Q: The target is the ribosomal processing cysteine protease Prp.

Target sequence: MIKAIFQLNKSKQITGYRISGHALFLPKGMDIVCAGVSALTIAITNELRNDVSVDHDNGFISVSEVQPSLVNITLTHTLLSGLQSIAEQYPDNLTVEQLTSLEA

Starting nanobody: EVQLLESGGGEVQPGGSLRLSCAASGFTISDYEVSWYRQAPGKQREWVSVIYPFGLTLYAESVKGRFTISRDNAKNTLYLQMSSLRAEDTAVYYCARAGGGDSEEDEQSWGQGTLVTVKP

This is the structural model for those sequences.
Amino acid sequence: MIKAIFQLNKSKQITGYRISGHALFLPKGMDIVCAGVSALTIAITNELRNDVSVDHDNGFISVSEVQPSLVNITLTHTLLSGLQSIAEQYPDNLTVEQLTSLEA
Amino acid sequence: EVQLLESGGGEVQPGGSLRLSCAASGFTISDYEVSWYRQAPGKQREWVSVIYPFGLTLYAESVKGRFTISRDNAKNTLYLQMSSLRAEDTAVYYCARAGGGDSEEDEQSWGQGTLVTVKP
Repeated sequence: MIKAIFQLNKSKQITGYRISGHALFLPKGMDIVCAGVSALTIAITNELRNDVSVDHDNGFISVSEVQPSLVNITLTHTLLSGLQSIAEQYPDNLTVEQLTSLEA
Repeated sequence: EVQLLESGGGEVQPGGSLRLSCAASGFTISDYEVSWYRQAPGKQREWVSVIYPFGLTLYAESVKGRFTISRDNAKNTLYLQMSSLRAEDTAVYYCARAGGGDSEEDEQSWGQGTLVTVKP
């Protein structure tokens, strides 16, 4: 099960996201969901503008401090929309959540 | 048995360059996420860079533009090309293979580390 969590501000702009799960780019038994999620996540993360905070460790990637420029809004919305489409077809393999700031 | 053997560390002047190597055995390097981490004296180990099976890479902001991760699949070896070295890059550098396979409790595998010292 891959879990994607998006952090939104009051204006519903994505300020961060975390992708985690044991199926993220595993050899043998890697399915099309893992490949799609990982490729989309890494490719989009690499195109974000301005200094974003990227953390990576075993089994996750976490991106924070995403500034809401036009480019970054487009890229992060594309990531969210793409992952939601995958989760719709593969609900047992991917969940996507959106969390709004507690002070929003 | 999974083994990772780092080499190429040493002393270097500020602004200098080094290339670290990590010879892998017991697994095919192109099948896994493989990473470099570092640990400076008195600090926690921190992630530096990763290369994925499909060849995309990520870098910690502190090294972006100065360090390049790569691999040679024929030699089953991971590399870190370090340039524009600074005193704050002084650390023991470790290579690691992501935990994985088909078990949720698989742990990341680590090398022994290689020391990089950037003289002030």

All structures and binding effects here are computed, and only experiments could confirm them. What does E33L+A98E+G101H do to the binder?

A: It is predicted to improve binding, and becomes the best design so far. In CDR1, position 33 trades a hydrogen bond to target H56 for packing against F25 and N58. In CDR3, E98 takes over bonding to target H56, while H101 bonds to D57 and lies against G59 and F60. The binder shifts, losing some framework contacts, and no single edit can be credited from this variant.

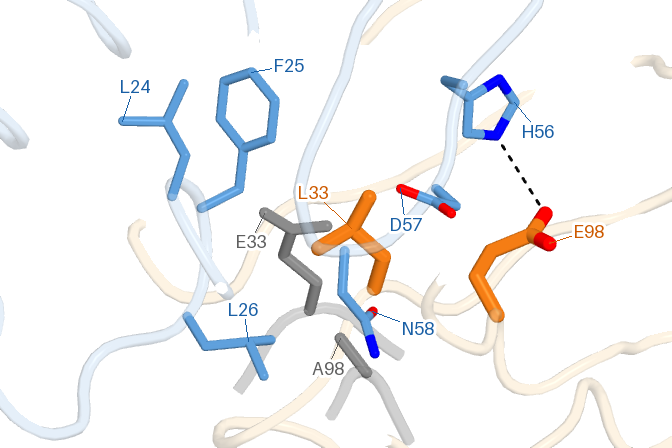
E33L and A98E near target F25, H56 and N58, with old side chains gray, new ones orange and target residues blue. Dashes in these pictures mark polar contacts in a single prediction; a bond that most other predictions lack is treated as absent in the text.

Q: What about D102S on that design?

A: Predicted affinity falls sharply, and the binder cannot be placed reliably. D102, in CDR3, only grazes target H22, so its contacts do not explain the loss.

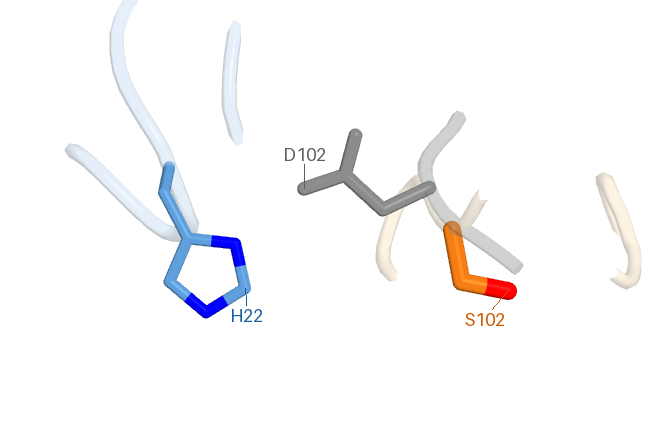
D102S beside target H22, laid onto the earlier design's pose.

Q: How does Y32G+L33Y+G99S fare?

A: It comes out far behind in the prediction, with no dependable binding position. Beforehand, binder Y32 brushes target L26, L33 rests against F25 and N58, and G99 bonds to N58 through its backbone. Larger residues at 33 and 99 may crowd this patch, but the effects cannot be separated.

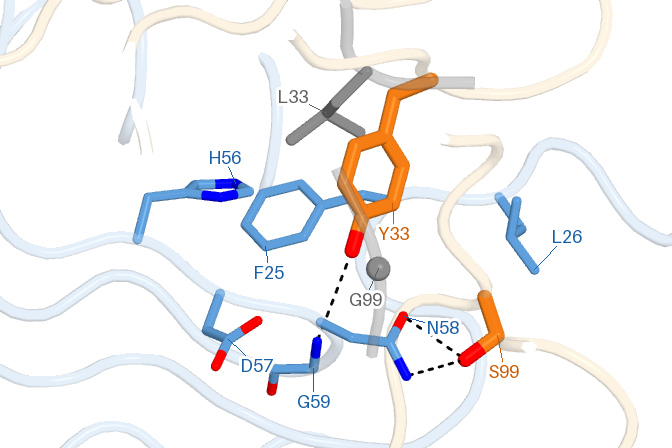
L33Y and G99S with target F25, H56 and N58.

Q: And P53M, in CDR2?

A: This variant is predicted to bind better and is carried forward. Proline touches target L26 and P27, whereas methionine keeps P27 and reaches M30, S38 and A39. Its long, flexible, nonpolar side chain probably suits the space between the target's loop and helix. Binder D31 also gains a backbone hydrogen bond with target K28, and binder Y32 settles against L26.

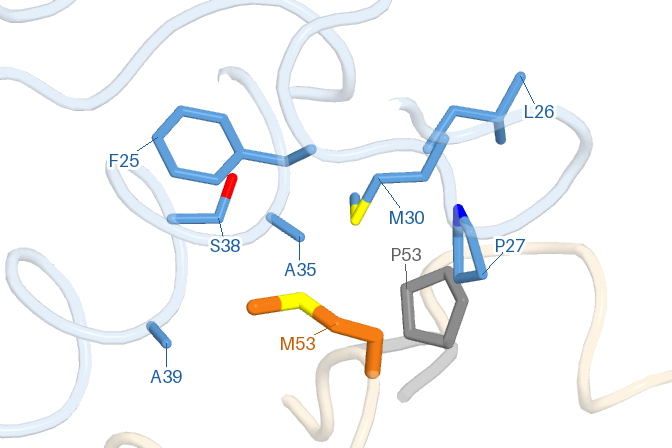
P53M among target L26, P27, M30, S38 and A39.

Q: What happens with M53W?

A: It is predicted to impair binding, so methionine stays. Tryptophan keeps the same target partners, adds A35 and hydrogen-bonds to S38, but binder D31 and Y32 lose their hold on target K28 and L26. The rigid ring may gain local contacts at the expense of neighbouring CDR1.

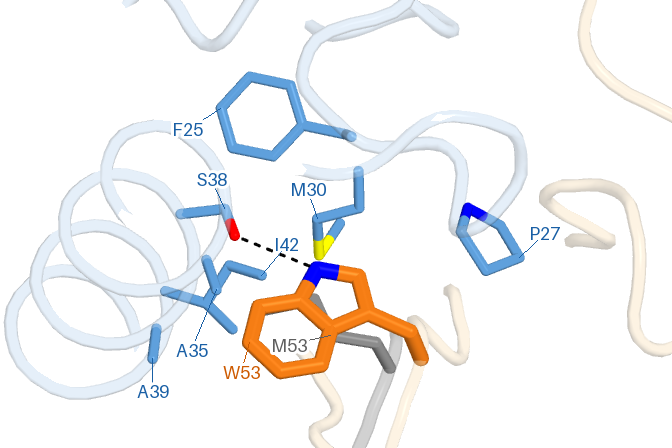
M53W among target P27, M30, A35, S38 and A39.

Q: What does Y52F+F54D+L56G do?

A: Predicted affinity drops steeply, and no reliable complex emerges. In the best design so far, these CDR2 residues cover a nonpolar target surface: Y52 meets F25 and I42, F54 meets A35 and A39, and L56 meets A39 and I42. Adding a charge and removing a side chain plausibly spoils that match.

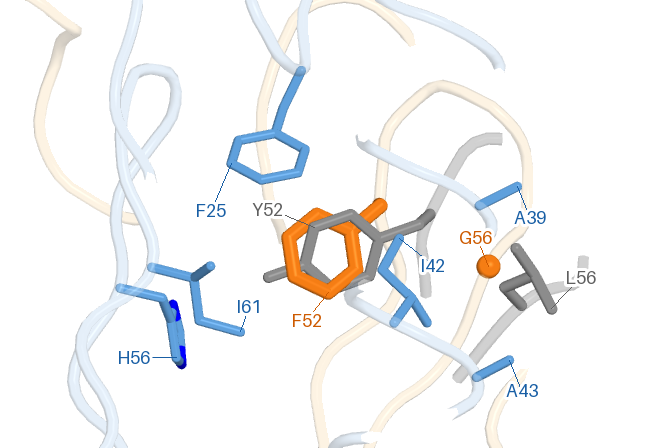
Y52F and L56G with target F25, A39 and I42.

Q: And L56G alone?

A: It too is predicted to bind far worse. Glycine loses target A39 and scarcely reaches I42, and the CDR1 contacts with target K28 and L26 also go. This suggests that leucine's hydrophobic packing on the helix helps support the wider interface.

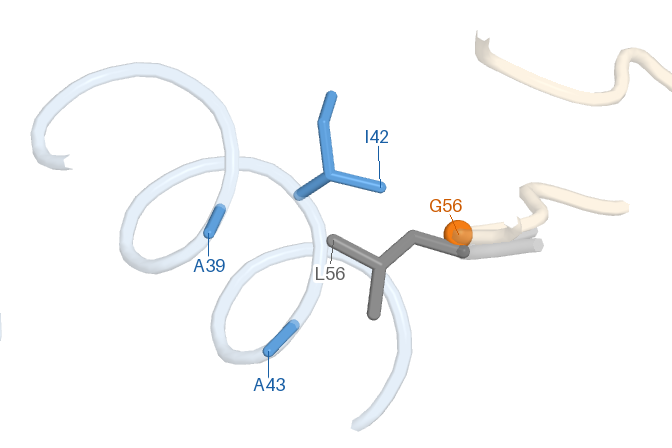
L56G facing target A39, I42 and A43.

Q: What about S103T, in CDR3?

A: The edit is predicted to be harmless but brings no gain, and is not kept. Serine only skims target H22 and threonine has no lasting contact, so little seems to be at stake.

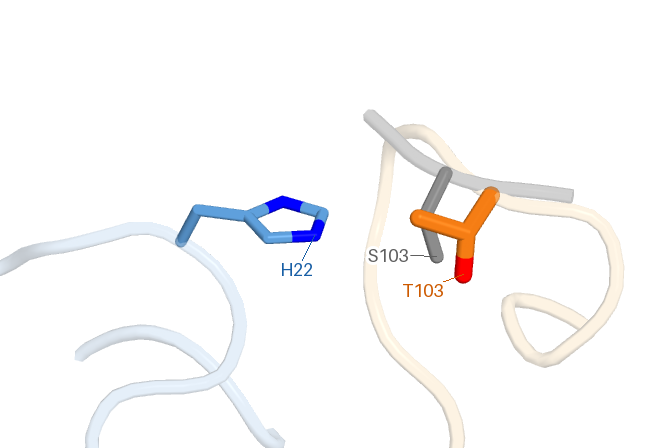
S103T near target H22.

Q: How does Y59W compare?

A: It comes out behind in the prediction. The backbone of Y59, in CDR2, hydrogen-bonds to target N46, while tryptophan leaves only a faint contact. Binder L33 also loses target F25, and M53 exchanges A39 for F25. The larger ring may nudge the binder's backbone out of place.

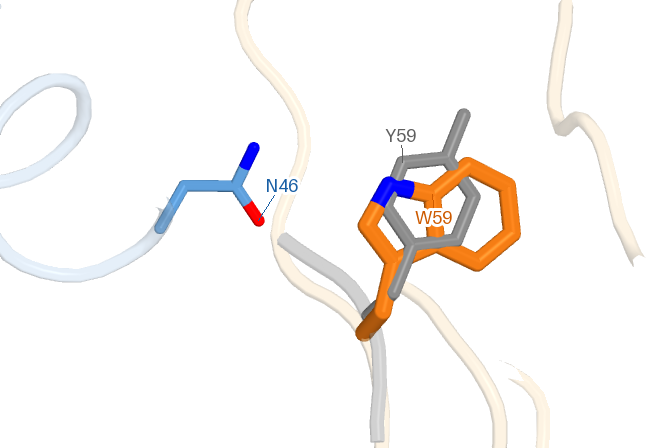
Y59W beside target N46.

Q: What is the effect of D31E+Y32K+E98F?

A: It is predicted to be very harmful, leaving the binder's placement uncertain. Before the edits, binder D31 engages target K28, Y32 leans on L26, and E98 makes a backbone hydrogen bond to N58. CDR1 and CDR3 change together, so the cause could lie in either.

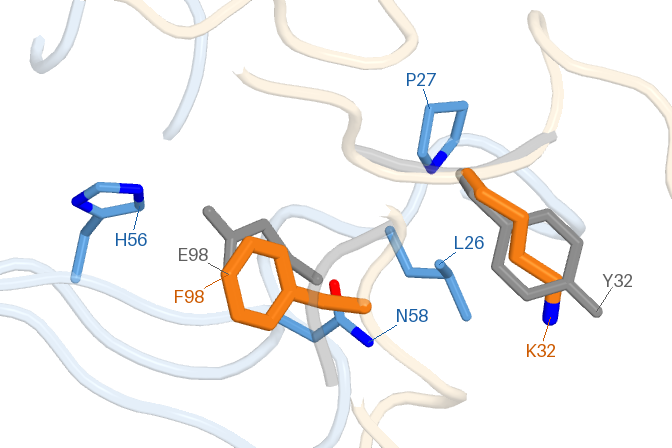
E98F and Y32K, laid onto the earlier design's pose, with target L26, P27, H56 and N58.

Q: What about F54M, in CDR2?

A: Predicted affinity rises, making this the best design so far. Phenylalanine sits against target A35 and A39, yet methionine has no persistent contact, and binder D31 loses its packing against target K28. The contacts do not account for the gain.

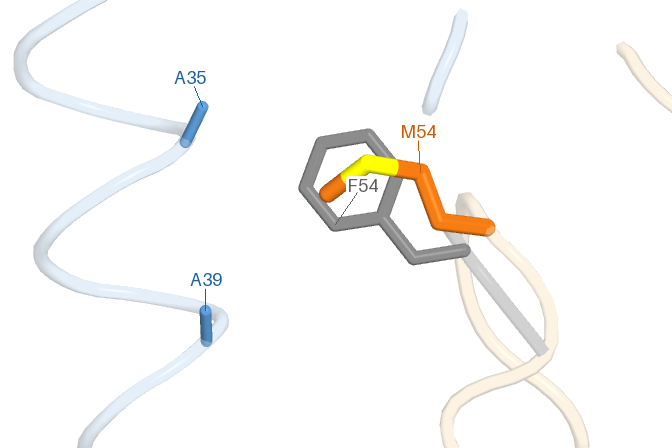
F54M near target A35 and A39.

Q: How does D102Y fare on that design?

A: It is predicted to impair binding severely, and yields no trustworthy arrangement of the complex. Binder D102 has no stable target contact here. Since serine also fares badly, aspartate may help shape CDR3, though that is only an inference.

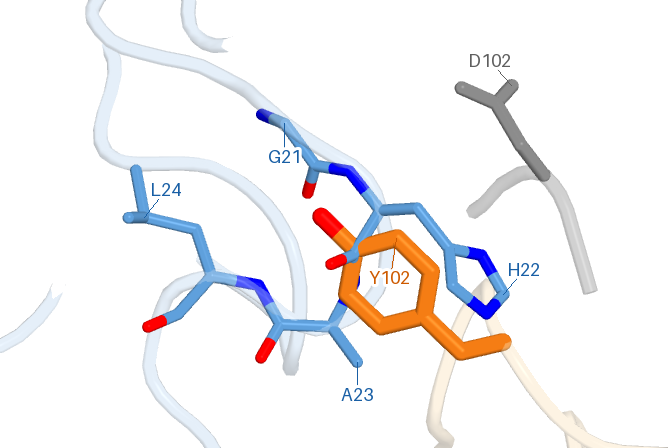
D102Y, laid onto the earlier design's pose, near target G21, H22, A23 and L24.

Q: What does the reversal H101G do?

A: The variant is predicted to bind worse. Histidine makes a backbone hydrogen bond to target D57 and rests on F60, while glycine merely brushes N58 and G59. The binder shifts, regaining some framework contacts but drawing M53 off target S38 and A39. This single edit supports keeping H101, whose ring probably helps fix the binder's orientation.

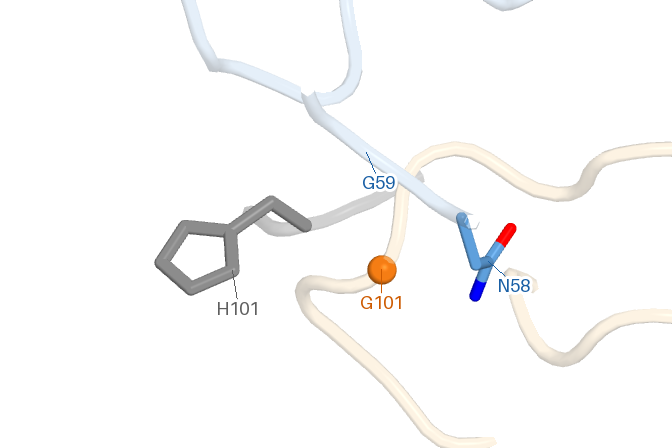
H101G near target N58 and G59, with the old binder laid onto the new pose.

Q: And D31T+T57H+L58S?

A: That combination comes out far behind in the prediction, without a credible bound position. Binder D31 and T57 touch the target only lightly, but L58, in CDR2, lies along I42, T45 and N46 of its helix. Swapping that leucine for a small polar serine is a likely cause, although no variant isolates it.

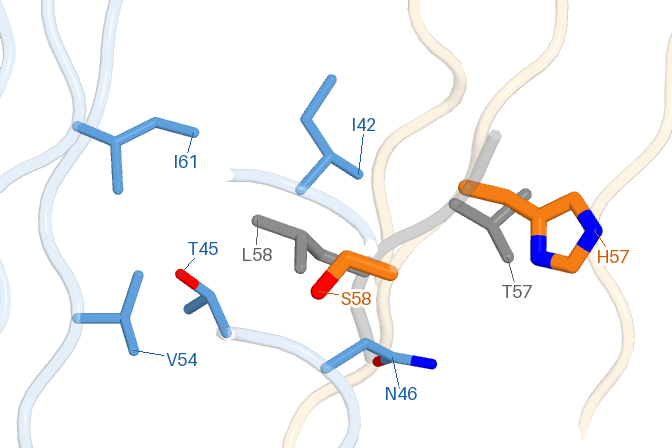
L58S and T57H, laid onto the earlier design's pose, with target I42, T45 and N46.

Q: What happens with M53P+H101G+D102Y?

A: Predicted affinity falls a long way. Proline touches target F25 and P27 but gives up methionine's reach to M30 and the helix. Glycine hardly meets target F60, and binder E98 loses its bond to H56. Y102 does hydrogen-bond to target R18 and contact S20, but that apparently cannot make up for the losses.

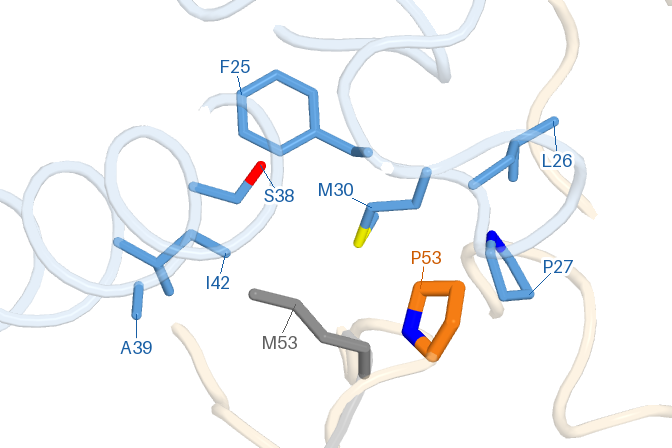
M53P among target F25, P27, M30, S38 and A39.

Q: What about S30D, in CDR1?

A: Predicted binding is essentially unchanged, so serine stays. Either residue only grazes target P27, consistent with a tolerant position at the rim. Binder E98 gains packing against target H56 and D102 gains a hydrogen bond to H22, without a clear benefit.

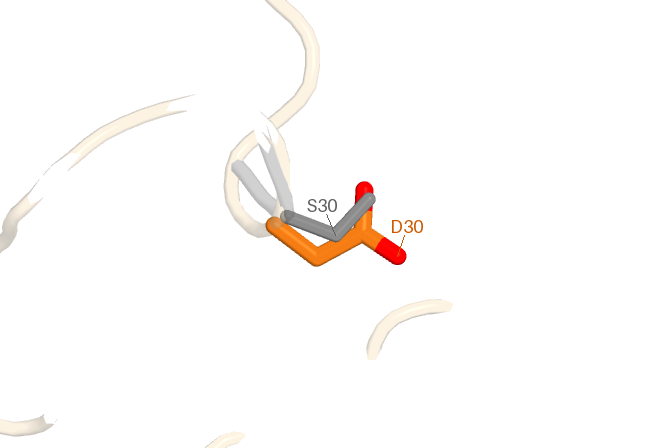
S30D, with no target residue close enough to be drawn.

Q: How does Y52L+T57L+G99L do?

A: It is predicted to bind far worse, and where it would sit is unclear. The edits remove the binder's aromatic ring from target F25 and I42, replace the lightly engaged T57, and add bulk where G99 bonds to the backbone of target N58. That close approach may need glycine, but G99 is never edited alone.

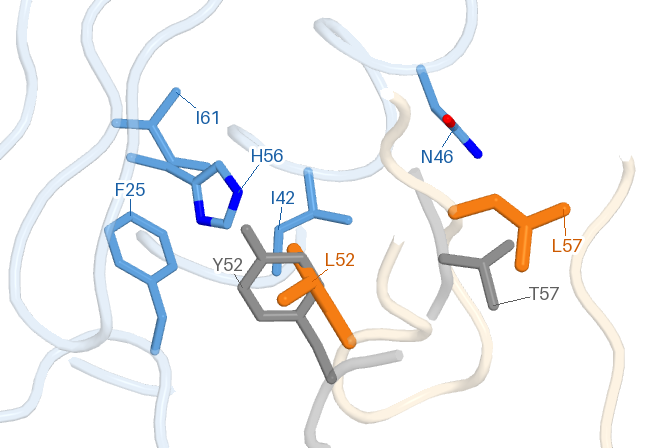
Y52L and T57L with target F25, I42 and N46.

Q: Which design is best overall?

A: The one carrying E33L+P53M+F54M+A98E+G101H. It is predicted to bind far better than the start, with moderate confidence in the modelled interface.

Final sequence: EVQLLESGGGEVQPGGSLRLSCAASGFTISDYLVSWYRQAPGKQREWVSVIYMMGLTLYAESVKGRFTISRDNAKNTLYLQMSSLRAEDTAVYYCAREGGHDSEEDEQSWGQGTLVTVKP

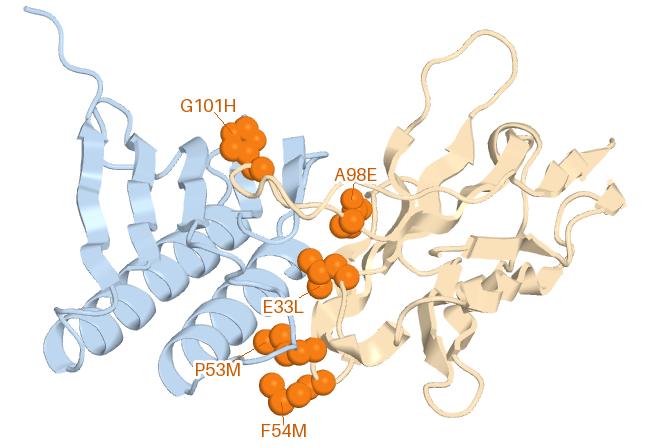
The whole final complex, with the target pale blue, the binder pale orange and side chains that differ from the start as orange spheres.

Q: What does this target want from a binder?

A: The predictions favor hydrophobic cover for the target helix from A35 to N46 and the loop around F25. Binder position 53 does best with flexible methionine, ahead of proline or tryptophan, and 56 does far better with leucine than glycine. L33, Y52 and L58 complete that surface, though their individual contributions are not isolated. Methionine is preferred to phenylalanine at 54, for reasons the contacts leave open.

Along target H56 to F60, the predictions favor hydrogen bonding from CDR3: glutamate at 98 for H56, a glycine backbone at 99 for N58, and histidine at 101 for D57 and F60. Binder W47 and V50 add packing against target H56. Aspartate at binder position 102 is also favored despite making little contact, whereas 30 and 103 tolerate the modest edits tried.

The predictions argue against stripping nonpolar side chains from the helix-facing leucines, putting tryptophan at 53 or 59, returning 101 to glycine, or replacing D102. Extra contacts at one position do not ensure better predicted binding, particularly when neighbouring loops lose theirs.